Q: What is the target, and where does the binder sit on it?

A: The target is the heme utilization protein HuvX. The site spans several strands and the neighboring loops and helices, mixing hydrophobic side chains with charged ones.

Q: Here is the target sequence: MVEKQSHLANLAAYMQTNPEELLEKIAQDHHVTLTQVIQALPGAKIVDGSHFDAIWDEVTTWGEVLFLIHTGDVIAEISGELPSGSHSQKYFNLRHQKGLSGHIKAEHCQHIAFIERNFMKMSTASMIFLNHMGQAMFKIFVGRDEKHQLKADQLEKFRALAKKIN

And the starting design, a 72-residue minibinder: SRKTLKEALREAAERFLKKDWKEEGLPMAAINYMEALSPGERREIVGEVRARVAATGDENLEKLLKLFERRL

Predicted structure:
Amino acid sequence: MVEKQSHLANLAAYMQTNPEELLEKIAQDHHVTLTQVIQALPGAKIVDGSHFDAIWDEVTTWGEVLFLIHTGDVIAEISGELPSGSHSQKYFNLRHQKGLSGHIKAEHCQHIAFIERNFMKMSTASMIFLNHMGQAMFKIFVGRDEKHQLKADQLEKFRALAKKIN
Amino acid sequence: SRKTLKEALREAAERFLKKDWKEEGLPMAAINYMEALSPGERREIVGEVRARVAATGDENLEKLLKLFERRL
């Protein structure tokens, strides 16, 4: 049985001594949700999922990003421009294009988290879209340049977006 | 002709060494492969990666090694 508040306190301490561990692995090992891990992550900005459209529409203007699905059954990474979408028939439907396309149940998005952290000695900046079960629906990472460094213009836009959304 | 878990882990280590990966995808897959191995097989793979880190000094491979060692 999971004791919520005791797990959150222990979780924060664990994460301070393991700053580069994979967030899903922390959630699995501590028997908590990914949302709970992110809530314990210093510096993470978490907003309501009602901001889905505003955030998505902004990111469509950034150029090439990395779209990542990380579920229990799938880990997929798709580089490219984020396609625009529109709501119809209970889905946020992505326009037809090469690369990323499809349909997203945007109403299932409870939270969106903005996270900057190091992983494998690389800076990362990502937006994680979280469902009501506290699981990642998908993630969008700030893109990298030819030297594998975060694109500075996208990182600035990421930070500005995080400050703007309440 | 299916790739064994050990062969997949060796390929993953090569991709780490060559910096042929993007974000968390390859690291998480490698951890999942390690966790599916027997204890003896885990020790074998860790020994191989440890030797590669010693030979190359590669910092990313060393980070992978530390993640693997936590699964012993």
């Amino acid at each position: 049985m999971v004791e919520k508040q005791s797990h959150l306190a222990n979780l924060a301490a664990y994460m301070q001594t393991n700053p580069e561990e994979l967030l899903e692995k922390i959630a699995q090992d501590h028997h908590v949700t990914l949302t709970q891990v992110i809530q314990a992550l210093p510096g993470a900005k978490i907003v309501d999922g009602s901001h889905f459209d505003a955030i998505w529409d902004e990111v469509t203007t950034w150029g090439e990003v990395l779209f990542l699905i990380h579920t229990g059954d799938v880990i997929a990474e798709i580089s490219g421009e984020l396609p625009s979408g529109s709501h119809s028939q209970k889905y946020f439907n992505l326009r037809h294009q090469k690369g990323l396309s499809g349909h997203i149940k945007a109403e299932h998005c409870q939270h969106i988290a903005f996270i900057e952290r190091n992983f494998m000695k690389m800076s990362t900046a990502s937006m994680i879209f979280l469902n009501h079960m506290g699981q990642a629906m998908f993630k969008i990472f700030v893109g990298r340049d030819e030297k594998h460094q975060l694109k500075a213009d996208q990182l600035e836009k990421f930070r500005a977006l995080a400050k703007k959304i309440n | 002709s299916r790739k064994t878990l050990k062969e997949a882990l060796r390929e993953a280590a090569e991709r780490f060494l060559k910096k042929d990966w993007k974000e968390e995808g390859l690291p998480m897959a490698a951890i999942n492969y390690m966790e599916a191995l027997s204890p003896g097989e885990r020790r074998e793979i860790v020994g191989e990666v440890r030797a590669r880190v010693a030979a190359t000094g590669d910092e990313n491979l060393e980070k992978l090694l530390k993640l693997f060692e936590r699964r012993l």

How are mutations judged?

A: Structures and binding outcomes alike are computed predictions, not measurements. Each trial mutates the parent sequence, meaning the best binder so far, and is compared with it.

Q: Is binding impaired by N60Q?

A: Yes, predicted binding is severely impaired. Binder Asn60, in helix 4, only grazes target Met120. Glutamine keeps the amide and adds one methylene, yet the variant has no reliable placement on the target. So light a contact doesn't explain so large a loss.

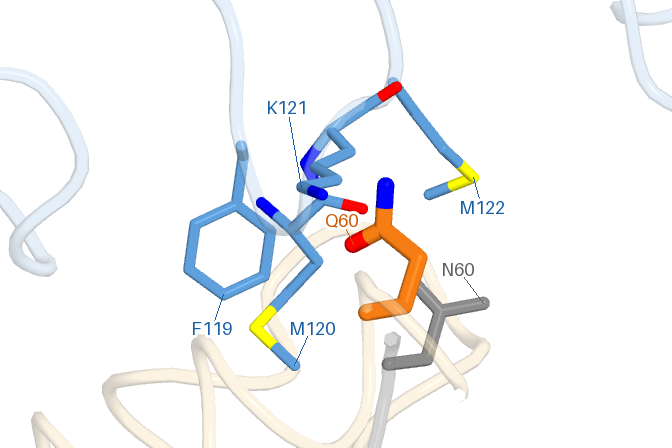
N60Q overlaid on the parent pose near target Met120 and Lys121, with the old side chain gray, the new one orange and target residues blue. In every panel, a dashed line is a polar contact in that particular model; the text follows the consensus of the predictions, so the two can differ.

Q: Does E23D make the binder bind the target better?

A: No, it is predicted to bind far worse. From a binder loop, Glu23 rests against target Leu66 and Phe141, forms a salt bridge with Arg144 and makes a backbone hydrogen bond to Glu77. Aspartate yields no convincing complex. It keeps the charge but is shorter, which suggests that reach matters here.

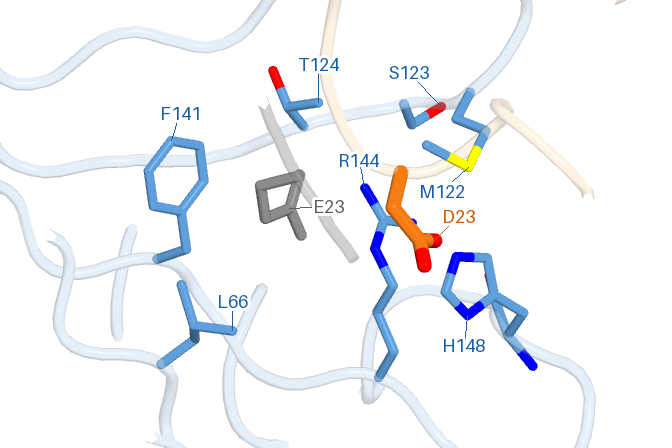
E23D on the parent pose, with target Leu66, Phe141 and Arg144.

Q: Does E24S do anything to binding at all?

A: Yes, it greatly weakens modelled binding. Binder Glu24, in helix 2, contacts target Leu22 and Leu68, hydrogen-bonds to His70 and forms a salt bridge with Lys139, though it lies near the target's own Glu24. With serine, the docking is uncertain. A small neutral side chain removes that possible repulsion but probably gives up much more.

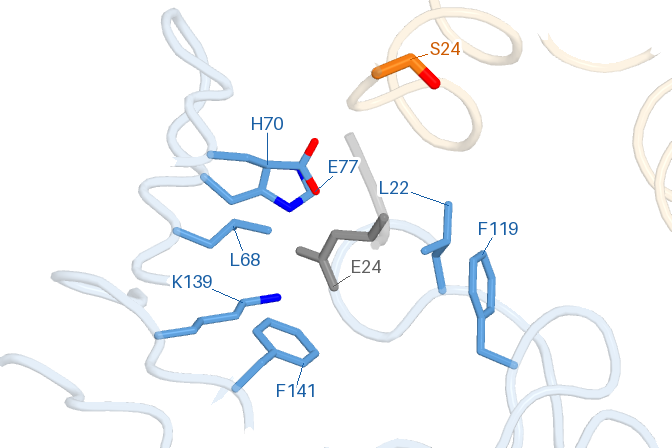
E24S on the parent pose, with target Leu68, His70 and Lys139.

Q: Evaluate the effect of R70M on affinity for the target.

A: Predicted affinity decreases. Binder Arg70, in helix 4, forms a salt bridge with target Glu21, and the variant cannot be placed with confidence. Methionine is long but uncharged, so the missing ion pair is a likely cause.

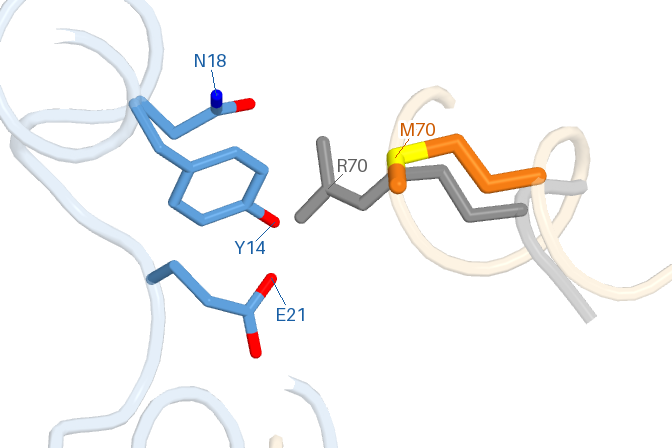
R70M on the parent pose, with target Tyr14, Asn18 and Glu21.

Q: Is binding impaired by E24D?

A: Yes, heavily, in the prediction, and no dependable pose emerges. Aspartate preserves the charge of binder Glu24 but holds it closer to the backbone. Taken with the serine result, this suggests that pairing with target Lys139 takes an acid of glutamate's length.

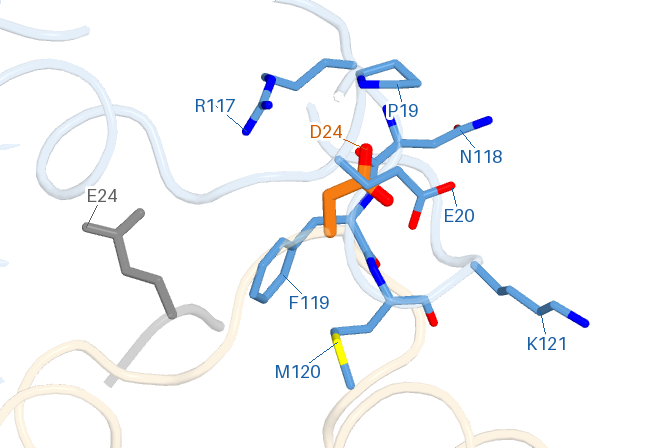
E24D on the parent pose, with target Arg117, Phe119 and Met120.

Q: Does G25L improve binding?

A: No, computed binding is far worse. Binder Gly25, in helix 2, just brushes the target strand bearing Ile75 and Glu77. The leucine variant has no clear bound position, perhaps because the helix passes too close to that strand to admit a bulky side chain.

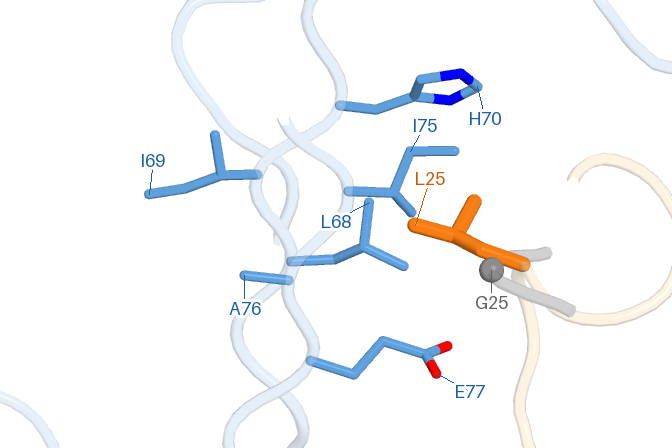
G25L on the parent pose, with target His70, Ile75 and Glu77.

Q: Does E35L make any difference to binding?

A: Yes, it is predicted to weaken it sharply. Binder Glu35, further along helix 2, forms a salt bridge with target Lys25. Leucine cannot offer that lysine an opposite charge, which may be why no trustworthy complex results.

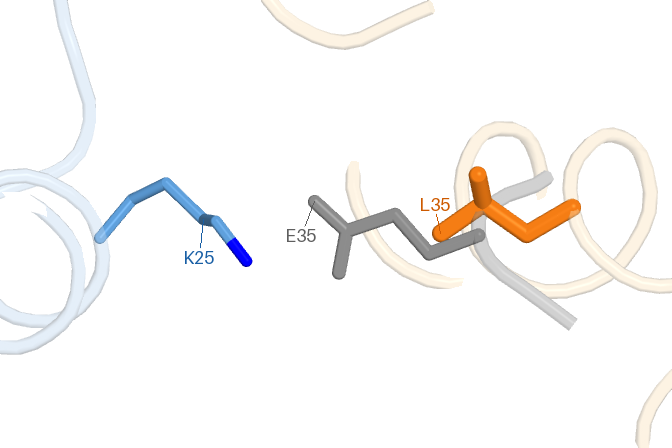
E35L on the parent pose, with target Lys25.

Q: Evaluate the effect of F16V on affinity.

A: Predicted affinity increases greatly. In binder helix 1, valine contacts target Met120, as phenylalanine does. The gains appear elsewhere: binder Glu24 now lies against target Phe119 and Phe141, and binder Ile31 against target Leu22. The smaller side chain may let helix 2 settle more closely onto the target. F16V joins the parent sequence.

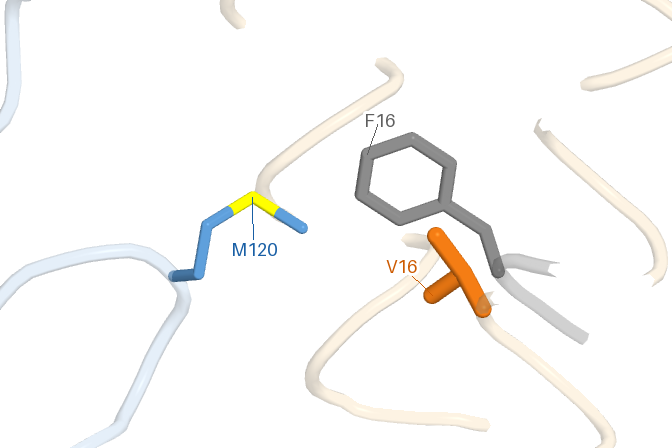
F16V beside target Met120.

Q: Is binding impaired by I31V?

A: Not at all; predicted binding is enhanced. At this position in binder helix 2, both isoleucine and valine touch target Leu22 and Lys25, while binder Arg70 loses its contact with target Asn18. Trimming a methyl group might ease the fit, but the contacts don't account for the gain. The parent sequence now carries F16V and I31V.

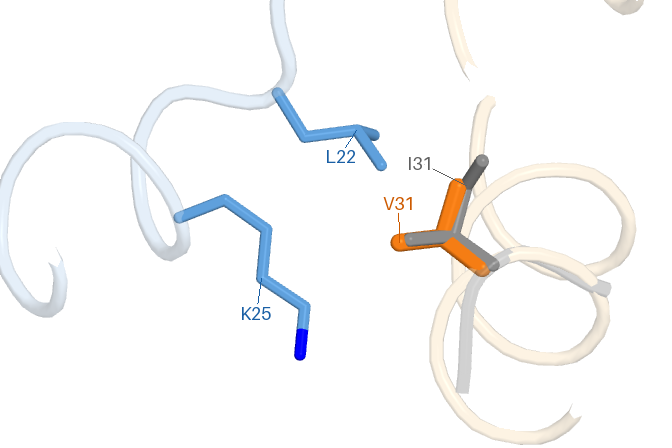
I31V beside target Leu22 and Lys25.

Q: Does E59L make the binder bind better?

A: No, it is expected to bind much worse. Binder Glu59, in helix 4, lies against target Lys121, and with leucine the binder's placement becomes doubtful. The glutamate makes no salt bridge, but its negative charge may still suit the neighboring lysine.

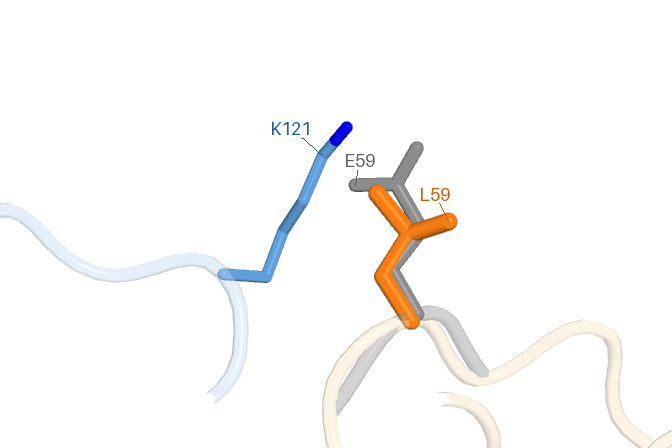
E59L on the parent pose, with target Lys121.

Q: Does N32K do anything to binding?

A: Yes, it weakens modelled binding drastically. Binder Asn32, in helix 2, hydrogen-bonds to target Lys25, and the variant finds no reliable pose. Lysine cannot accept that bond and would put one positive charge beside another, a plausible reason for the loss.

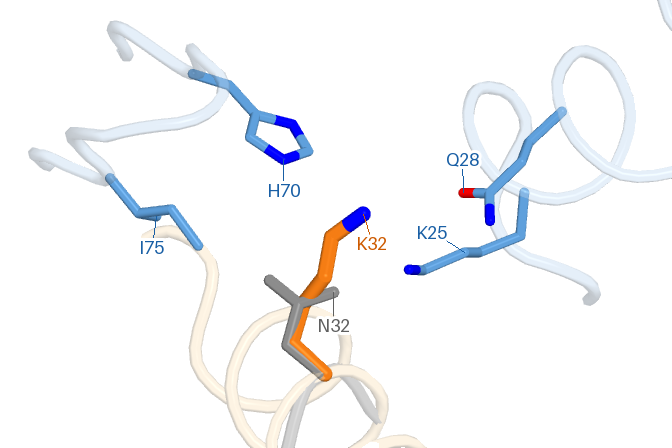
N32K on the parent pose, with target Lys25, Gln28, His70 and Ile75.

Q: What is the effect of E24A on affinity?

A: Computed affinity falls steeply. In the current parent sequence, binder Glu24 nestles among target Leu68, Phe119 and Phe141 while pairing with Lys139. Alanine leaves the complex unresolved. Like serine and aspartate, it presumably cannot carry a negative charge far enough past those hydrophobic residues.

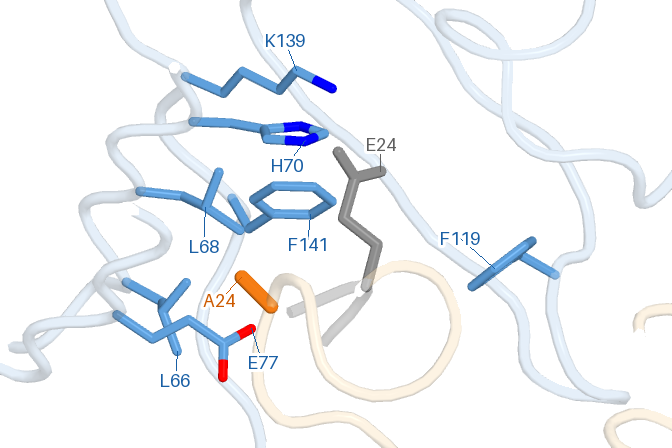
E24A on the parent pose, with target Leu68, Phe119, Lys139 and Phe141.

Q: Is binding impaired by E59D?

A: Yes, predicted binding is badly impaired, with no credible docking. Aspartate retains the charge of binder Glu59, so charge alone is not enough beside target Lys121. Given the leucine result, both length and polarity may matter, though a single contact hardly explains losses this large.

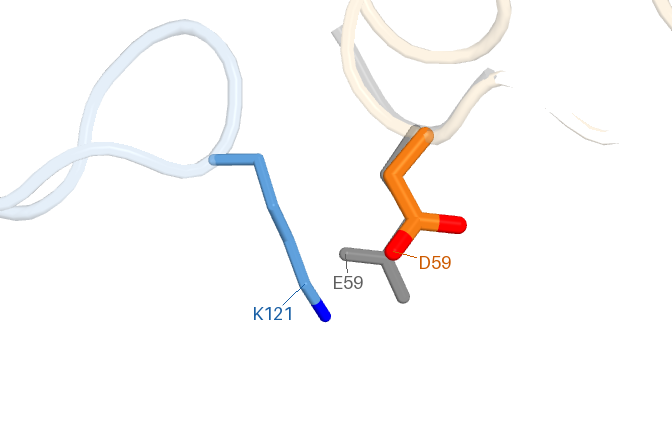
E59D on the parent pose, with target Lys121.

Q: Does A29K give better binding?

A: No, the prediction is for far worse binding. Binder Ala29, in helix 2, makes only glancing contact with target Ile75, and the variant's position is uncertain. A long, charged side chain may be hard to accommodate next to that hydrophobic residue.

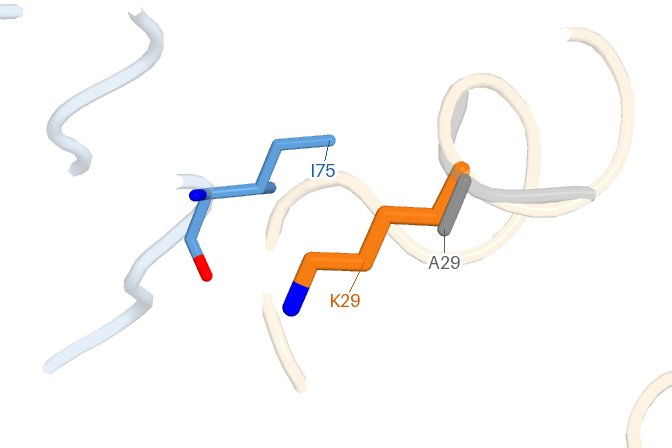
A29K on the parent pose, with target Ile75.

Q: Does E23Q affect binding at all?

A: Yes, it weakens predicted binding. Binder Gln23 still rests on target Leu66 and Phe141, but trades the Arg144 salt bridge and the backbone hydrogen bond to Glu77 for a hydrogen bond to the backbone of Val142. Binder Trp21 and Lys22 gain backbone hydrogen bonds to target His148 and Arg144, respectively, while binder Lys22 and Glu24 lose their packing against target Glu77 and Leu68. The new bonds apparently don't repay what is lost. The setback is milder than with aspartate, albeit from a different parent sequence, suggesting that length preserves the fit and charge adds to it.

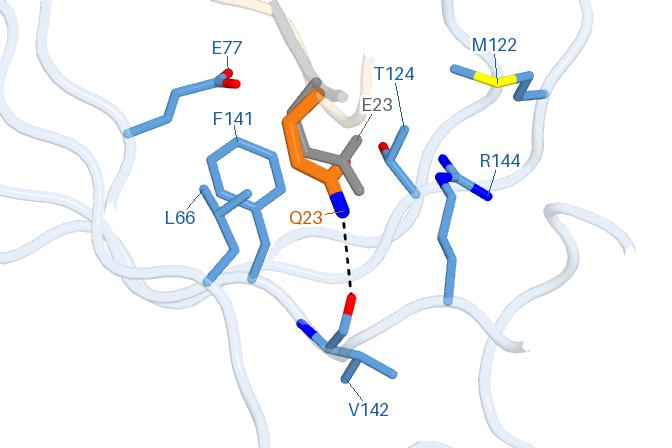
E23Q among target Leu66, Glu77, Phe141, Val142 and Arg144.

Q: Evaluate the effect of E23V on affinity.

A: Expected affinity drops sharply, and no well-defined complex remains. Valine is short, branched and neutral. Although binder position 23 faces the hydrophobic target residues Leu66 and Phe141, valine probably lacks the reach to pack well there, and it cannot pair with Arg144.

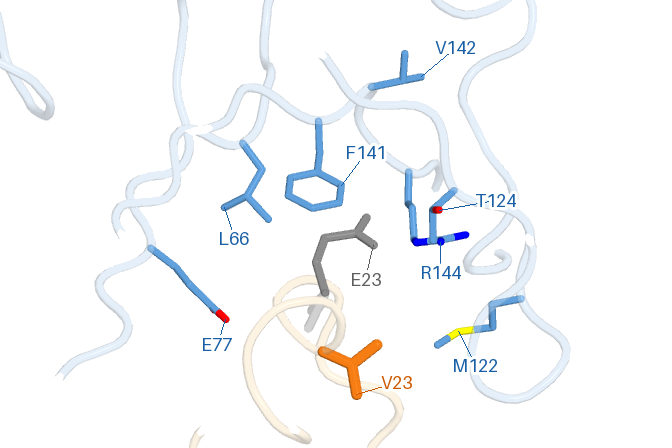
E23V among target Leu66, Phe141 and Arg144.

Q: Is binding impaired by K63G?

A: No, modelled binding is enhanced. Binder Lys63, in helix 4, contacts target Glu20, Met120 and Lys121, forming a salt bridge with Glu20. Glycine gives up the bridge and only skims the other two. However, binder Glu62 gains a contact with target Lys121, and binder Arg70 regains target Asn18. Removing the long side chain may let the helix seat better, despite glycine's usual cost to helix stability. K63G is kept in the parent sequence.

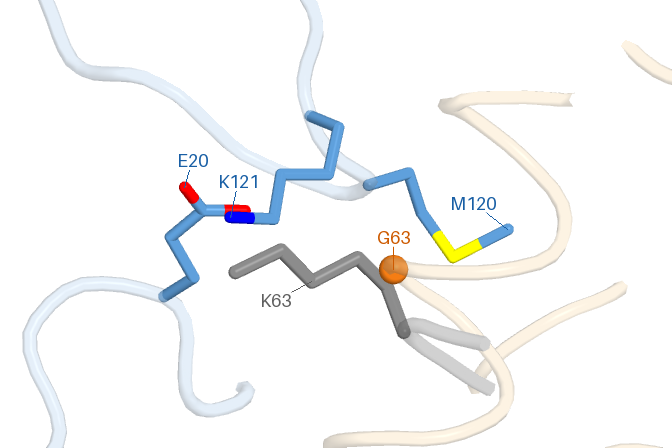
K63G beside target Glu20, Met120 and Lys121.

Q: Does L64F make the binder bind better?

A: No, it is predicted to bind worse. In binder helix 4, both leucine and phenylalanine press against target Met120. Binder Leu67 gains a contact with that methionine, but binder Lys66 ends up near the like-charged target Lys121. Binder Glu62 and Arg70 lose their contacts with target Lys121 and Asn18, and binder Arg71 loses its salt bridge to target Glu21. The larger ring seems to nudge the helix out of position, so Leu64 stays.

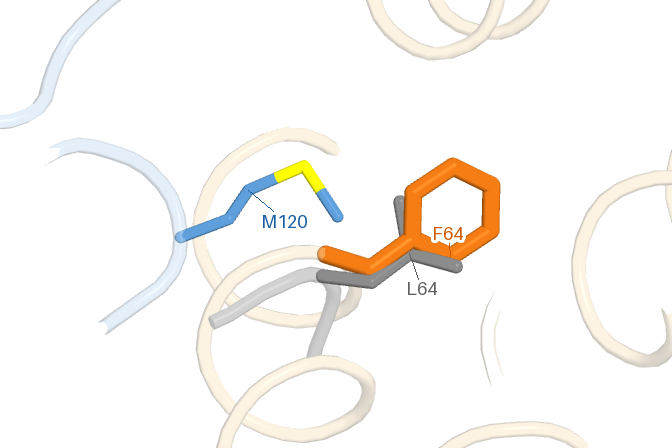
L64F beside target Met120.

Q: Which design ranks best overall?

A: The one carrying F16V, I31V and K63G. It ranks far above the start, with a confidently predicted interface. Its sequence is: SRKTLKEALREAAERVLKKDWKEEGLPMAAVNYMEALSPGERREIVGEVRARVAATGDENLEGLLKLFERRL

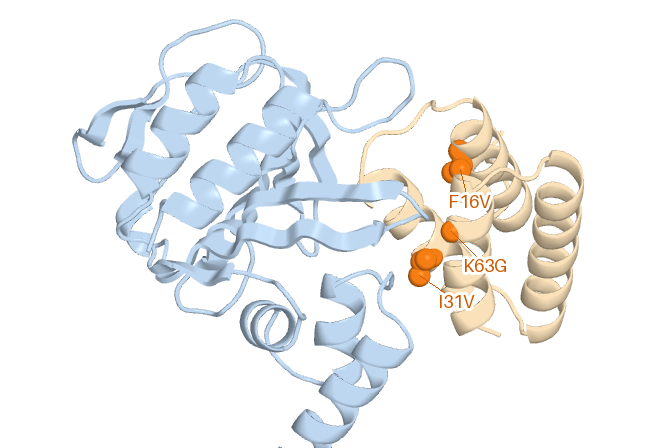
The whole final complex, with the target pale blue, the binder pale orange and the side chains that differ from the start as orange spheres.

Q: What does this target want from a binder?

A: The predictions favor glutamates at binder positions 23 and 24, long enough to lie across the target's hydrophobic strand residues and reach Arg144 and Lys139. They also favor complementary partners nearby: binder Asn32 and Glu35 for target Lys25, and binder Arg70 for target Glu21. Binder Trp21, Pro27 and Met28 supply hydrophobic packing, though no trial tests them.

Elsewhere, compact side chains fare best: binder Val31 against target Leu22, binder Gly25 and Ala29 by the target's Ile75 strand, and binder Val16, Gly63 and Leu64 around target Met120. Along that same target loop, binder Glu59 and Asn60 are best retained, and in the final design Asn60 hydrogen-bonds to the Met120 backbone.

The predictions argue against shortening or neutralizing the key glutamates, placing a positive charge beside target Lys25, and adding bulk where the binder's helices pass close to the target.